Designing a nanobody against a cyclophilin TM1367-like domain-containing protein

Target sequence: MGTLVLIFESVGEVEVELSGKNPKTVEAIIRATPFESRVNLWGDEIYFRTPVKVPQEVGEEVVELGAVAYWPPGDALCVFFGPTPVSRPGEIRPASPVNVIGRVKGDLERLRKVKQGERVRVEYRP

Starting nanobody, numbered sequentially along the chain: QVQLQESGGGLVQAGGSLRLSCAASGSTSGIFLMGWYRQAPGKEREFVATIEITGHRLYADSVKGRFTISRDNAKNTVYLQMNSLKPEDTAVYYCAVHLWFLSGGSTENTYWGQGTQVTVSS

Here is the predicted structure of the unmutated complex.
């Protein structure tokens, strides 16, 4: 399985290790690459629209640090690098269930430099 | 921009009930999440309840079963029905809304109310 790469204006390339969870969602995301979007922030979550429209698959209400997931209500990809405004202590909680597709490889702290409204490009590298 | 006005706070005895309201005005068409947070003296602000535009609701463990969040889409208003109140629920309650995707490179997609005091006496 190849690598999904998120390319942010502010910090450059962020690699995502894809997982075997939610395989229909992963396939749909890969098939839509490359695409561009604009960053939105919500607590320690980056999210942005995609051209992908798929329903909830497995769906998780709580995610691990560094999770990358698809959020069906907004047709969005999400990157979780810390708590959201609705997280309980010690957890990372999306606003509603997400289809986890992978995890960020490497240092998460640089994601804190990503700015509201900046461009992001999503690529797949076999 | 979005303006939020909370109301319904006050003093109540333990076991009692209050209903908080938060009316959103201004550029409200992009709101996807409305909710309540609270801050007690000496503590950090904590999540209480949220309602997503899809109807999905979340509650903090400490209030589940006692508090009910609802919304009136026509009035852009969110409500928090607080039953079986405990002294531990004493806090300033803040309404907050979060917008989907702001156009034009907006710098803000979360807006907060001024807060309303809830005091639960023993």
């Amino acid at each position: 399985m190849g690598t999904l790469v998120l390319i942010f204006e502010s910090v450059g390339e962020v690699e995502v290790e894809l997982s075997g969870k939610n395989p229909k969602t992963v396939e749909a995301i890969i098939r839509a690459t490359p695409f561009e979007s604009r960053v939105n922030l919500w607590g320690d979550e980056i999210y942005f629209r995609t051209p992908v429209k798929v329903p909830q698959e497995v769906g998780e209400e709580v995610v691990e640090l560094g999770a990358v997931a698809y959020w069906p209500p907004g047709d969005a990809l999400c990157v979780f690098f810390g708590p959201t405004p609705v997280s309980r202590p010690g957890e990372i909680r999306p606003a509603s269930p997400v289809n986890v597709i992978g995890r960020v490889k490497g240092d998460l702290e640089r994601l804190r430099k990503v700015k509201q409204g900046e461009r992001v490009r999503v690529e797949y590298r076999p | 921009q979005v303006q939020l006005q909370e109301s319904g706070g006050g003093l109540v005895q333990a076991g009692g009930s209050l209903r908080l309201s938060c009316a959103a005005s201004g550029s409200t068409s992009g709101i996807f999440l409305m909710g309540w947070y609270r801050q007690a003296p000496g503590k950090e602000r904590e999540f209480v309840a949220t309602i997503e535009i899809t109807g999905h609701r979340l509650y903090a463990d400490s209030v589940k079963g006692r508090f009910t969040i609802s919304r009136d889409n026509a009035k852009n208003t969110v409500y928090l029905q607080m039953n079986s109140l405990k002294p531990e629920d004493t806090a300033v309650y803040y309404c907050a809304v979060h917008l989907w995707f702001l156009s034009g490179g907006s710098t803000e997609n979360t807006y907060w109310g001024q807060g309303t005091q809830v005091t639960v006496s023993s």

All structures and changes in binding described here are a computer model's predictions, and none has been measured.

What happens when the binder's glutamate 52 changes to asparagine in CDR2, and phenylalanine 101 to tryptophan in CDR3? Prediction: the pair is expected to hurt badly. In the parent sequence, Glu52 hydrogen-bonds to the target's Ser96, and Phe101 rests against its Phe48 and Arg49. The variant cannot be placed reliably on the target, and either substitution could be responsible.

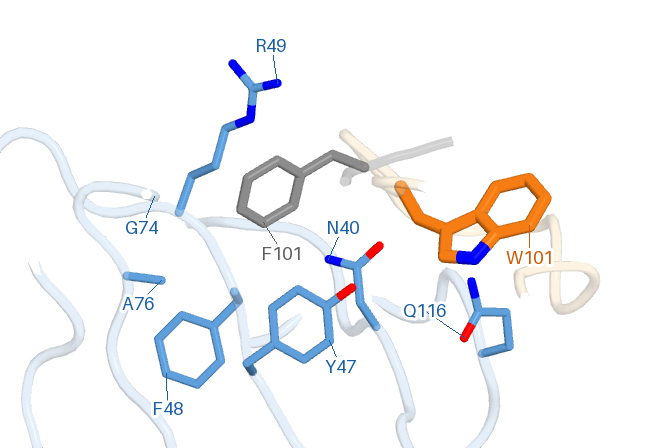
Phenylalanine 101 to tryptophan, overlaid on the parent's pose near target Phe48 and Arg49, with the old side chain gray, the new one orange and target residues blue. These views use one predicted model apiece and draw its polar contacts as dashes; the text goes by what most predictions agree on, which may be fewer bonds.

How does the binder fare with glutamate 52 to serine alone? Prediction: it is a far poorer predicted binder. No dependable binding pose emerges. Serine may be too short to keep the hydrogen bond to the target's Ser96, while offering little nonpolar surface in exchange.

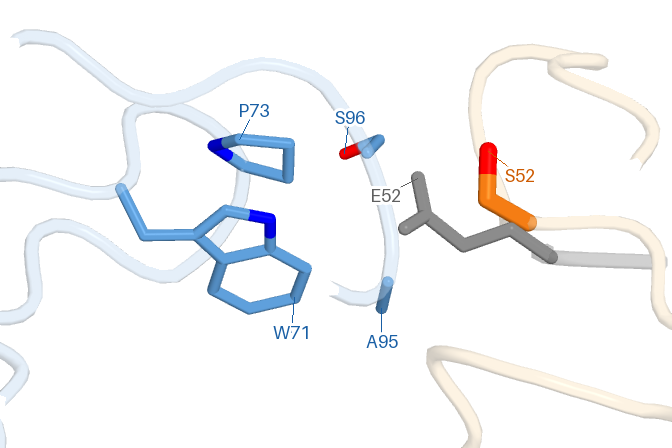
Glutamate 52 to serine, with target Trp71, Pro73, Ala95 and Ser96.

What does leucine 33 to tyrosine do in the binder's CDR1? Prediction: the calculation strongly disfavors it. Leu33 fits against the target's Trp42 and Ala95, whereas the tyrosine variant finds no convincing pose. A long, rigid ring with a polar tip may not fit where leucine does.

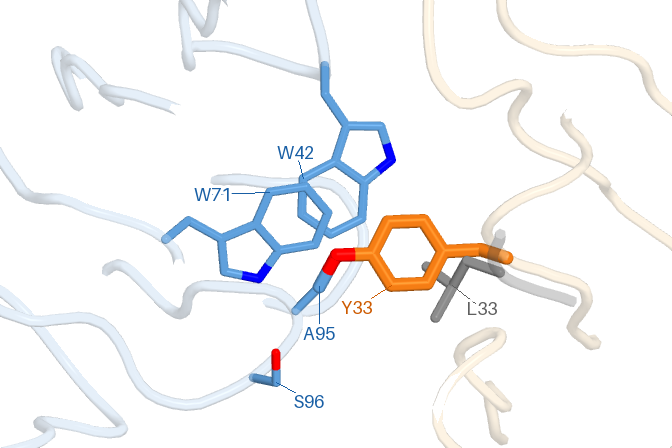
Leucine 33 to tyrosine, with target Trp42 and Ala95.

What if the binder takes leucine 33 to valine together with glutamate 52 to glycine? Prediction: this variant underperforms in silico. It docks differently, with Val33 meeting the target's Trp71 and Pro73 instead of Trp42 and Ala95. Gly52 has no bond to target Ser96 and only grazes Pro73. Shrinking both side chains may remove support for the original pose, though their effects cannot be separated.

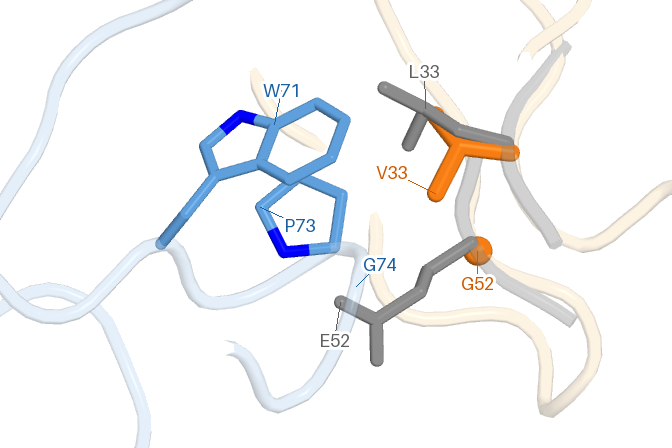
Leucine 33 to valine and glutamate 52 to glycine, with the old binder overlaid on the new pose near target Trp71 and Pro73.

How does leucine 58 to arginine, in the binder's CDR2, affect binding? Prediction: it is predicted to be very damaging. Leu58 nestles against the target's Val86, Arg93 and Ala95, and with arginine the model settles on no trustworthy pose. The substitution probably disrupts nonpolar packing and brings a positive charge close to that of target Arg93.

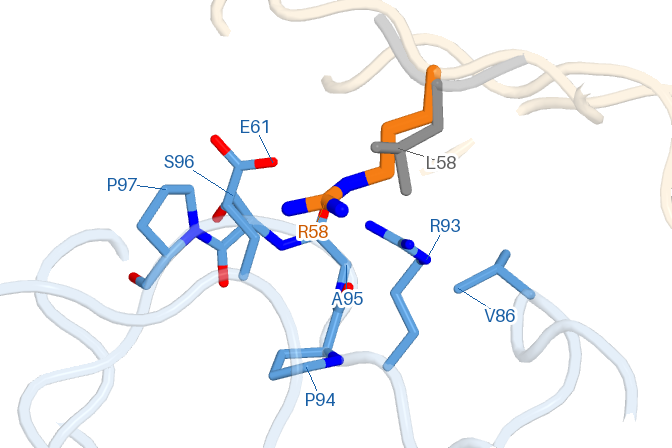
Leucine 58 to arginine, overlaid on the parent's pose near target Val86, Arg93 and Ala95.

What comes of glutamate 52 to threonine in the binder? Prediction: it is expected to help. Thr52 gives up the bond to the target's Ser96 and sits against Ala95. Threonine has a methyl group that serine lacks, so compact nonpolar contact may be what this spot rewards. Elsewhere, binder Phe101 leaves target Arg49 for Gly117 and a backbone hydrogen bond to Asn40. Binder Asn109 gains contact with target Gln116, while binder Tyr59 loses its backbone bond to target Arg88. This variant becomes the parent sequence.

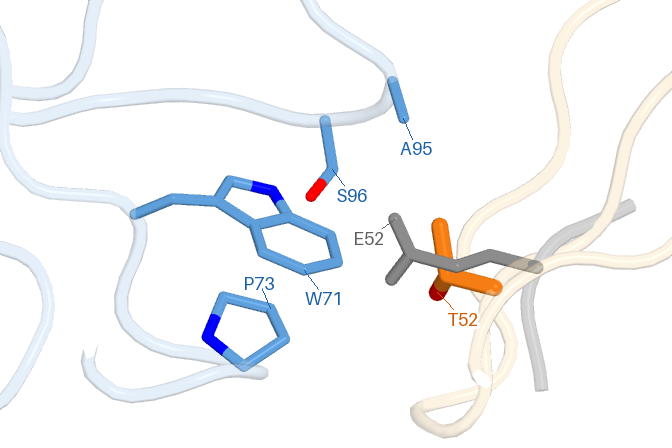
Glutamate 52 to threonine, with target Ala95 and Ser96.

What is the effect of serine 103 to phenylalanine in the binder's CDR3? Prediction: it is predicted to be tolerated, with essentially no change. Ser103 has no lasting contact with the target, while Phe103 leans on the target's Arg38. Aromatic rings often pair well with arginine, but this contact may be too peripheral to matter. The parent sequence keeps serine.

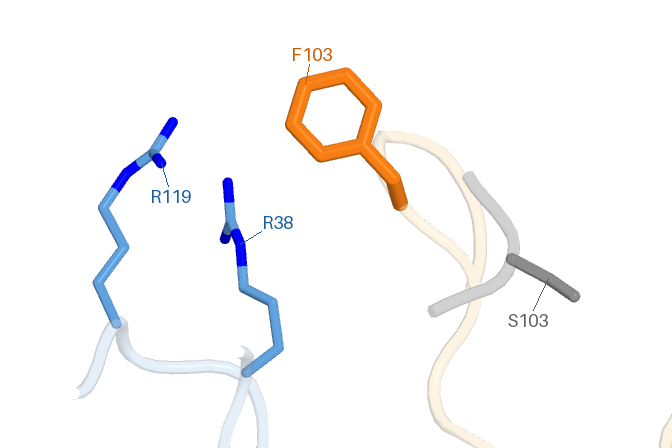
Serine 103 to phenylalanine, with the old binder overlaid on the new pose near target Arg38 and Arg119.

How does the binder respond to histidine 56 to tyrosine in CDR2, combined with phenylalanine 101 to leucine? Prediction: the variant outperforms its parent in silico. Like histidine, Tyr56 lies against the target's Ser96 and Pro97, but it hydrogen-bonds to Glu61 instead of the backbone of Ala95. Its longer reach plausibly makes this possible. Leu101 stays against target Gln116, loses Gly117, and touches Asn40 without the earlier backbone bond. Neither substitution can be credited alone, and both enter the parent sequence.

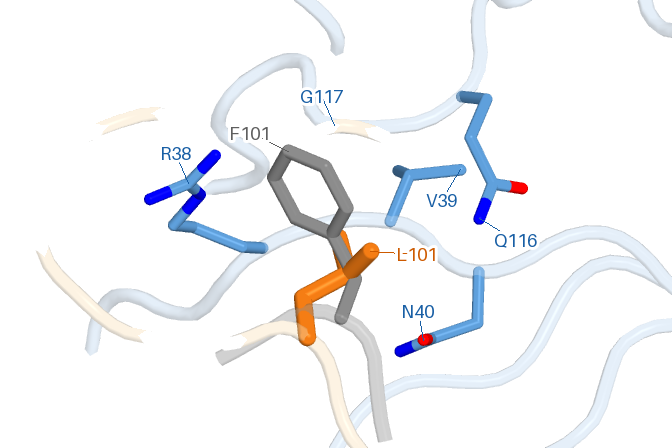
Phenylalanine 101 to leucine, with target Asn40, Gln116 and Gly117.

What about threonine 54 to phenylalanine in the binder's CDR2? Prediction: the calculation disfavors it. Both side chains contact the target's Pro73, so the ring finds no new partner. Some packing appears elsewhere, while binder Asn109 loses a hydrogen bond to target Asn40. These mixed changes do not clearly explain the decline.

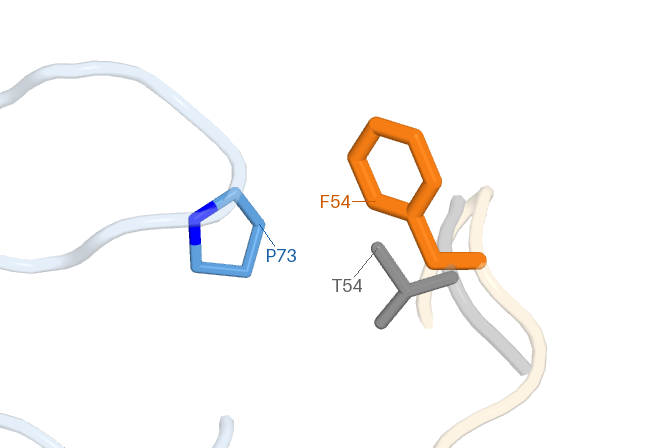
Threonine 54 to phenylalanine, with target Pro73.

What follows from asparagine 109 to histidine in the binder's CDR3? Prediction: it is expected to hurt. Asn109 hydrogen-bonds to the target's Asn40, Tyr47 and Gln116, whereas His109 holds no consistent contact. Histidine can also donate and accept hydrogen bonds, but its larger ring probably cannot reproduce the geometry of the small amide.

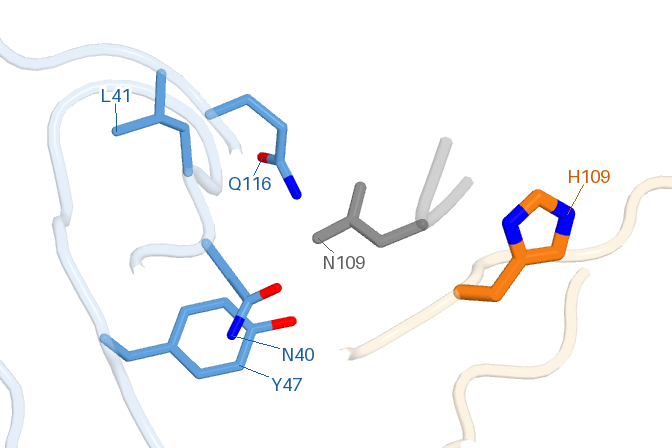
Asparagine 109 to histidine, with target Asn40, Tyr47 and Gln116.

How does threonine 54 to serine change the binder? Prediction: the result is a poorer predicted binder. Thr54 sits against the target's Pro73, which Ser54 only brushes, presumably because the methyl group is gone. Since phenylalanine also falls short, the position seems to suit a small, branched side chain.

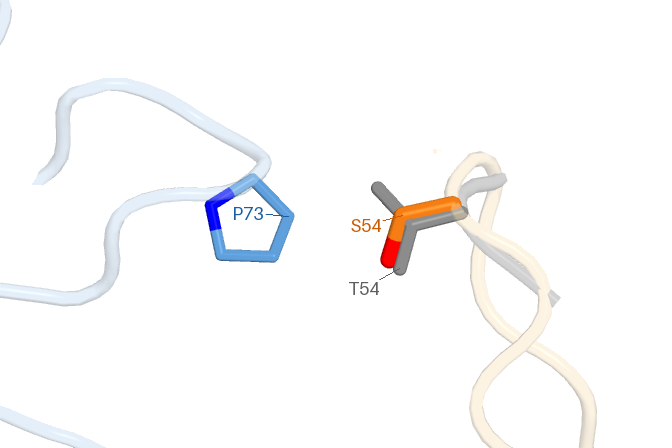
Threonine 54 to serine, with target Pro73.

What happens with the binder's threonine 52 to histidine plus tryptophan 100 to leucine in CDR3? Prediction: the pair is predicted to be severely damaging. In the parent sequence, Thr52 touches the target's Ala95, and Trp100 spreads across its Tyr47, Arg49, Trp71, Gly74 and Ala76. The variant has no credible pose. Leucine may leave that broad surface uncovered, histidine may crowd its neighbors, or both.

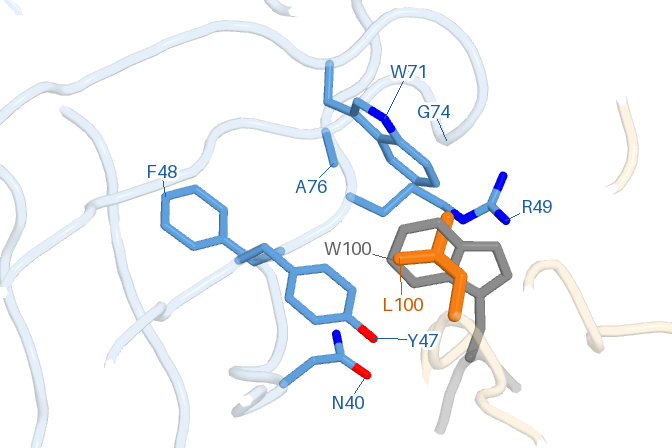
Tryptophan 100 to leucine, with target Tyr47, Arg49, Trp71, Gly74 and Ala76.

What does phenylalanine 32 to valine do in the binder's CDR1? Prediction: it comes out about neutral in silico. Phe32 contacts the target's Tyr47 and Trp71, and the shorter Val32 reaches only Trp71. New packing of binder His98 against target Trp42, and binder Trp100 against target Phe48, may compensate. An aromatic ring appears dispensable here, but the substitution is not carried forward.

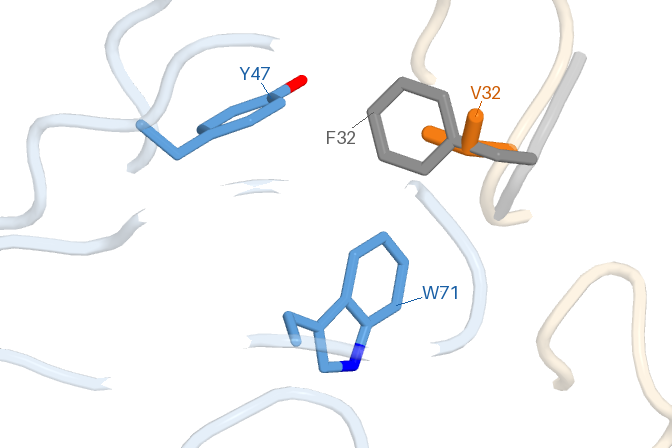
Phenylalanine 32 to valine, with target Tyr47 and Trp71.

How do threonine 107 to glutamine and asparagine 109 to leucine work together in the binder's CDR3? Prediction: the variant underperforms the parent sequence in silico. The backbone bond from Thr107 to the target's Gln116 disappears, and Gln107 makes no stable contact. Leu109 merely skims target Asn40 and Gln116, and its side chain cannot form asparagine's hydrogen bonds. Lost polar contacts are a likely cause, though each substitution's share is unknown.

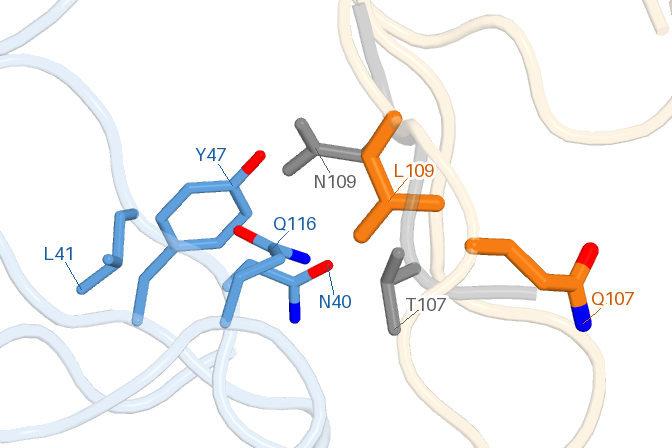
Threonine 107 to glutamine and asparagine 109 to leucine, with target Asn40, Tyr47 and Gln116.

What is the outcome of phenylalanine 32 to leucine in the binder? Prediction: it is predicted to be advantageous. Unlike valine, Leu32 keeps contact with both Tyr47 and Trp71 of the target. Binder His98 now lies against target Trp42 and Tyr47 and hydrogen-bonds to the latter, although binder Asn109 loses its bonds to target Asn40 and Tyr47. Leucine may be long enough to span the aromatic rings while leaving its neighbors more room than phenylalanine does. The substitution is kept.

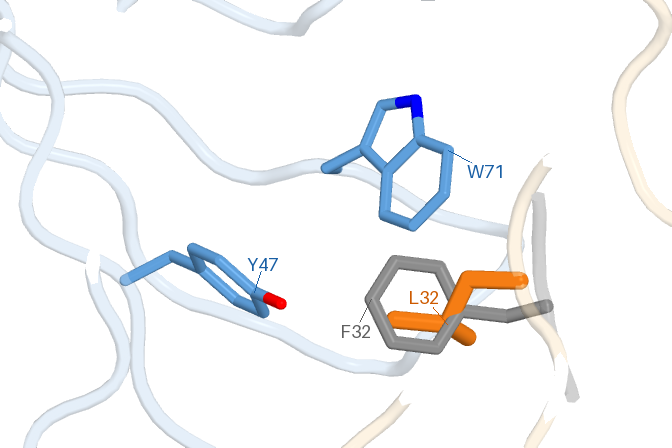
Phenylalanine 32 to leucine, with target Tyr47 and Trp71.

The best design overall carries phenylalanine 32 to leucine, glutamate 52 to threonine, histidine 56 to tyrosine and phenylalanine 101 to leucine. It is a far better predicted binder than the starting nanobody, and its interface is modelled with confidence.

Final sequence: QVQLQESGGGLVQAGGSLRLSCAASGSTSGILLMGWYRQAPGKEREFVATITITGYRLYADSVKGRFTISRDNAKNTVYLQMNSLKPEDTAVYYCAVHLWLLSGGSTENTYWGQGTQVTVSS

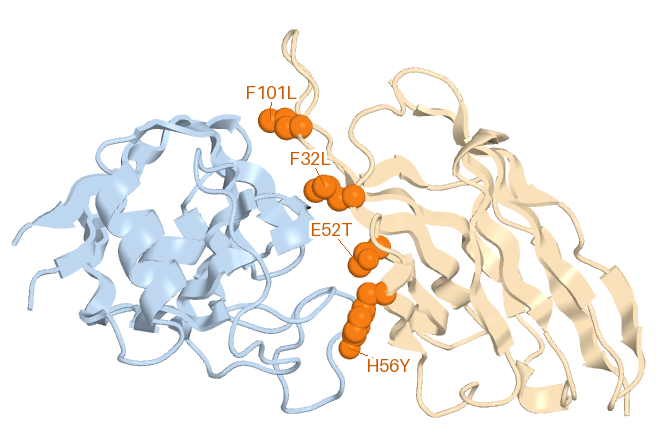
The whole final complex, with the target pale blue, the binder pale orange and the side chains that differ from the start as orange spheres.

For this target, the predictions favor well-fitted nonpolar side chains at the heart of the interface. The binder's Leu32, Leu33, His98 and Trp100 cover the aromatic patch formed by the target's Trp42, Tyr47, Phe48 and Trp71. Binder Leu58 meets target Val86, Arg93 and Ala95, and small, branched threonines at binder positions 52 and 54 suit target Ala95 and Pro73.

Around this core, the favored design has polar partners: binder Tyr56 for target Glu61, binder Asn109 for target Gln116 and the Leu41 backbone, and the backbone of binder Thr107 for target Gln116. Tyr56 and Leu101 are supported only as a pair. The binder's framework also takes part, through Tyr37 and Phe47 against target Pro85 and Val86 and a salt bridge from Asp61 to target Arg88, though these positions are untested.

The predictions argue against tyrosine at binder position 33, arginine at 58, serine at 52 or 54, phenylalanine at 54 and histidine at 109. Replacing binder Trp100 also looks risky, although that evidence comes from a combined variant. Extra bulk brings no computed gain by itself, and the favored side chains are those whose size and polarity match the target surface they face.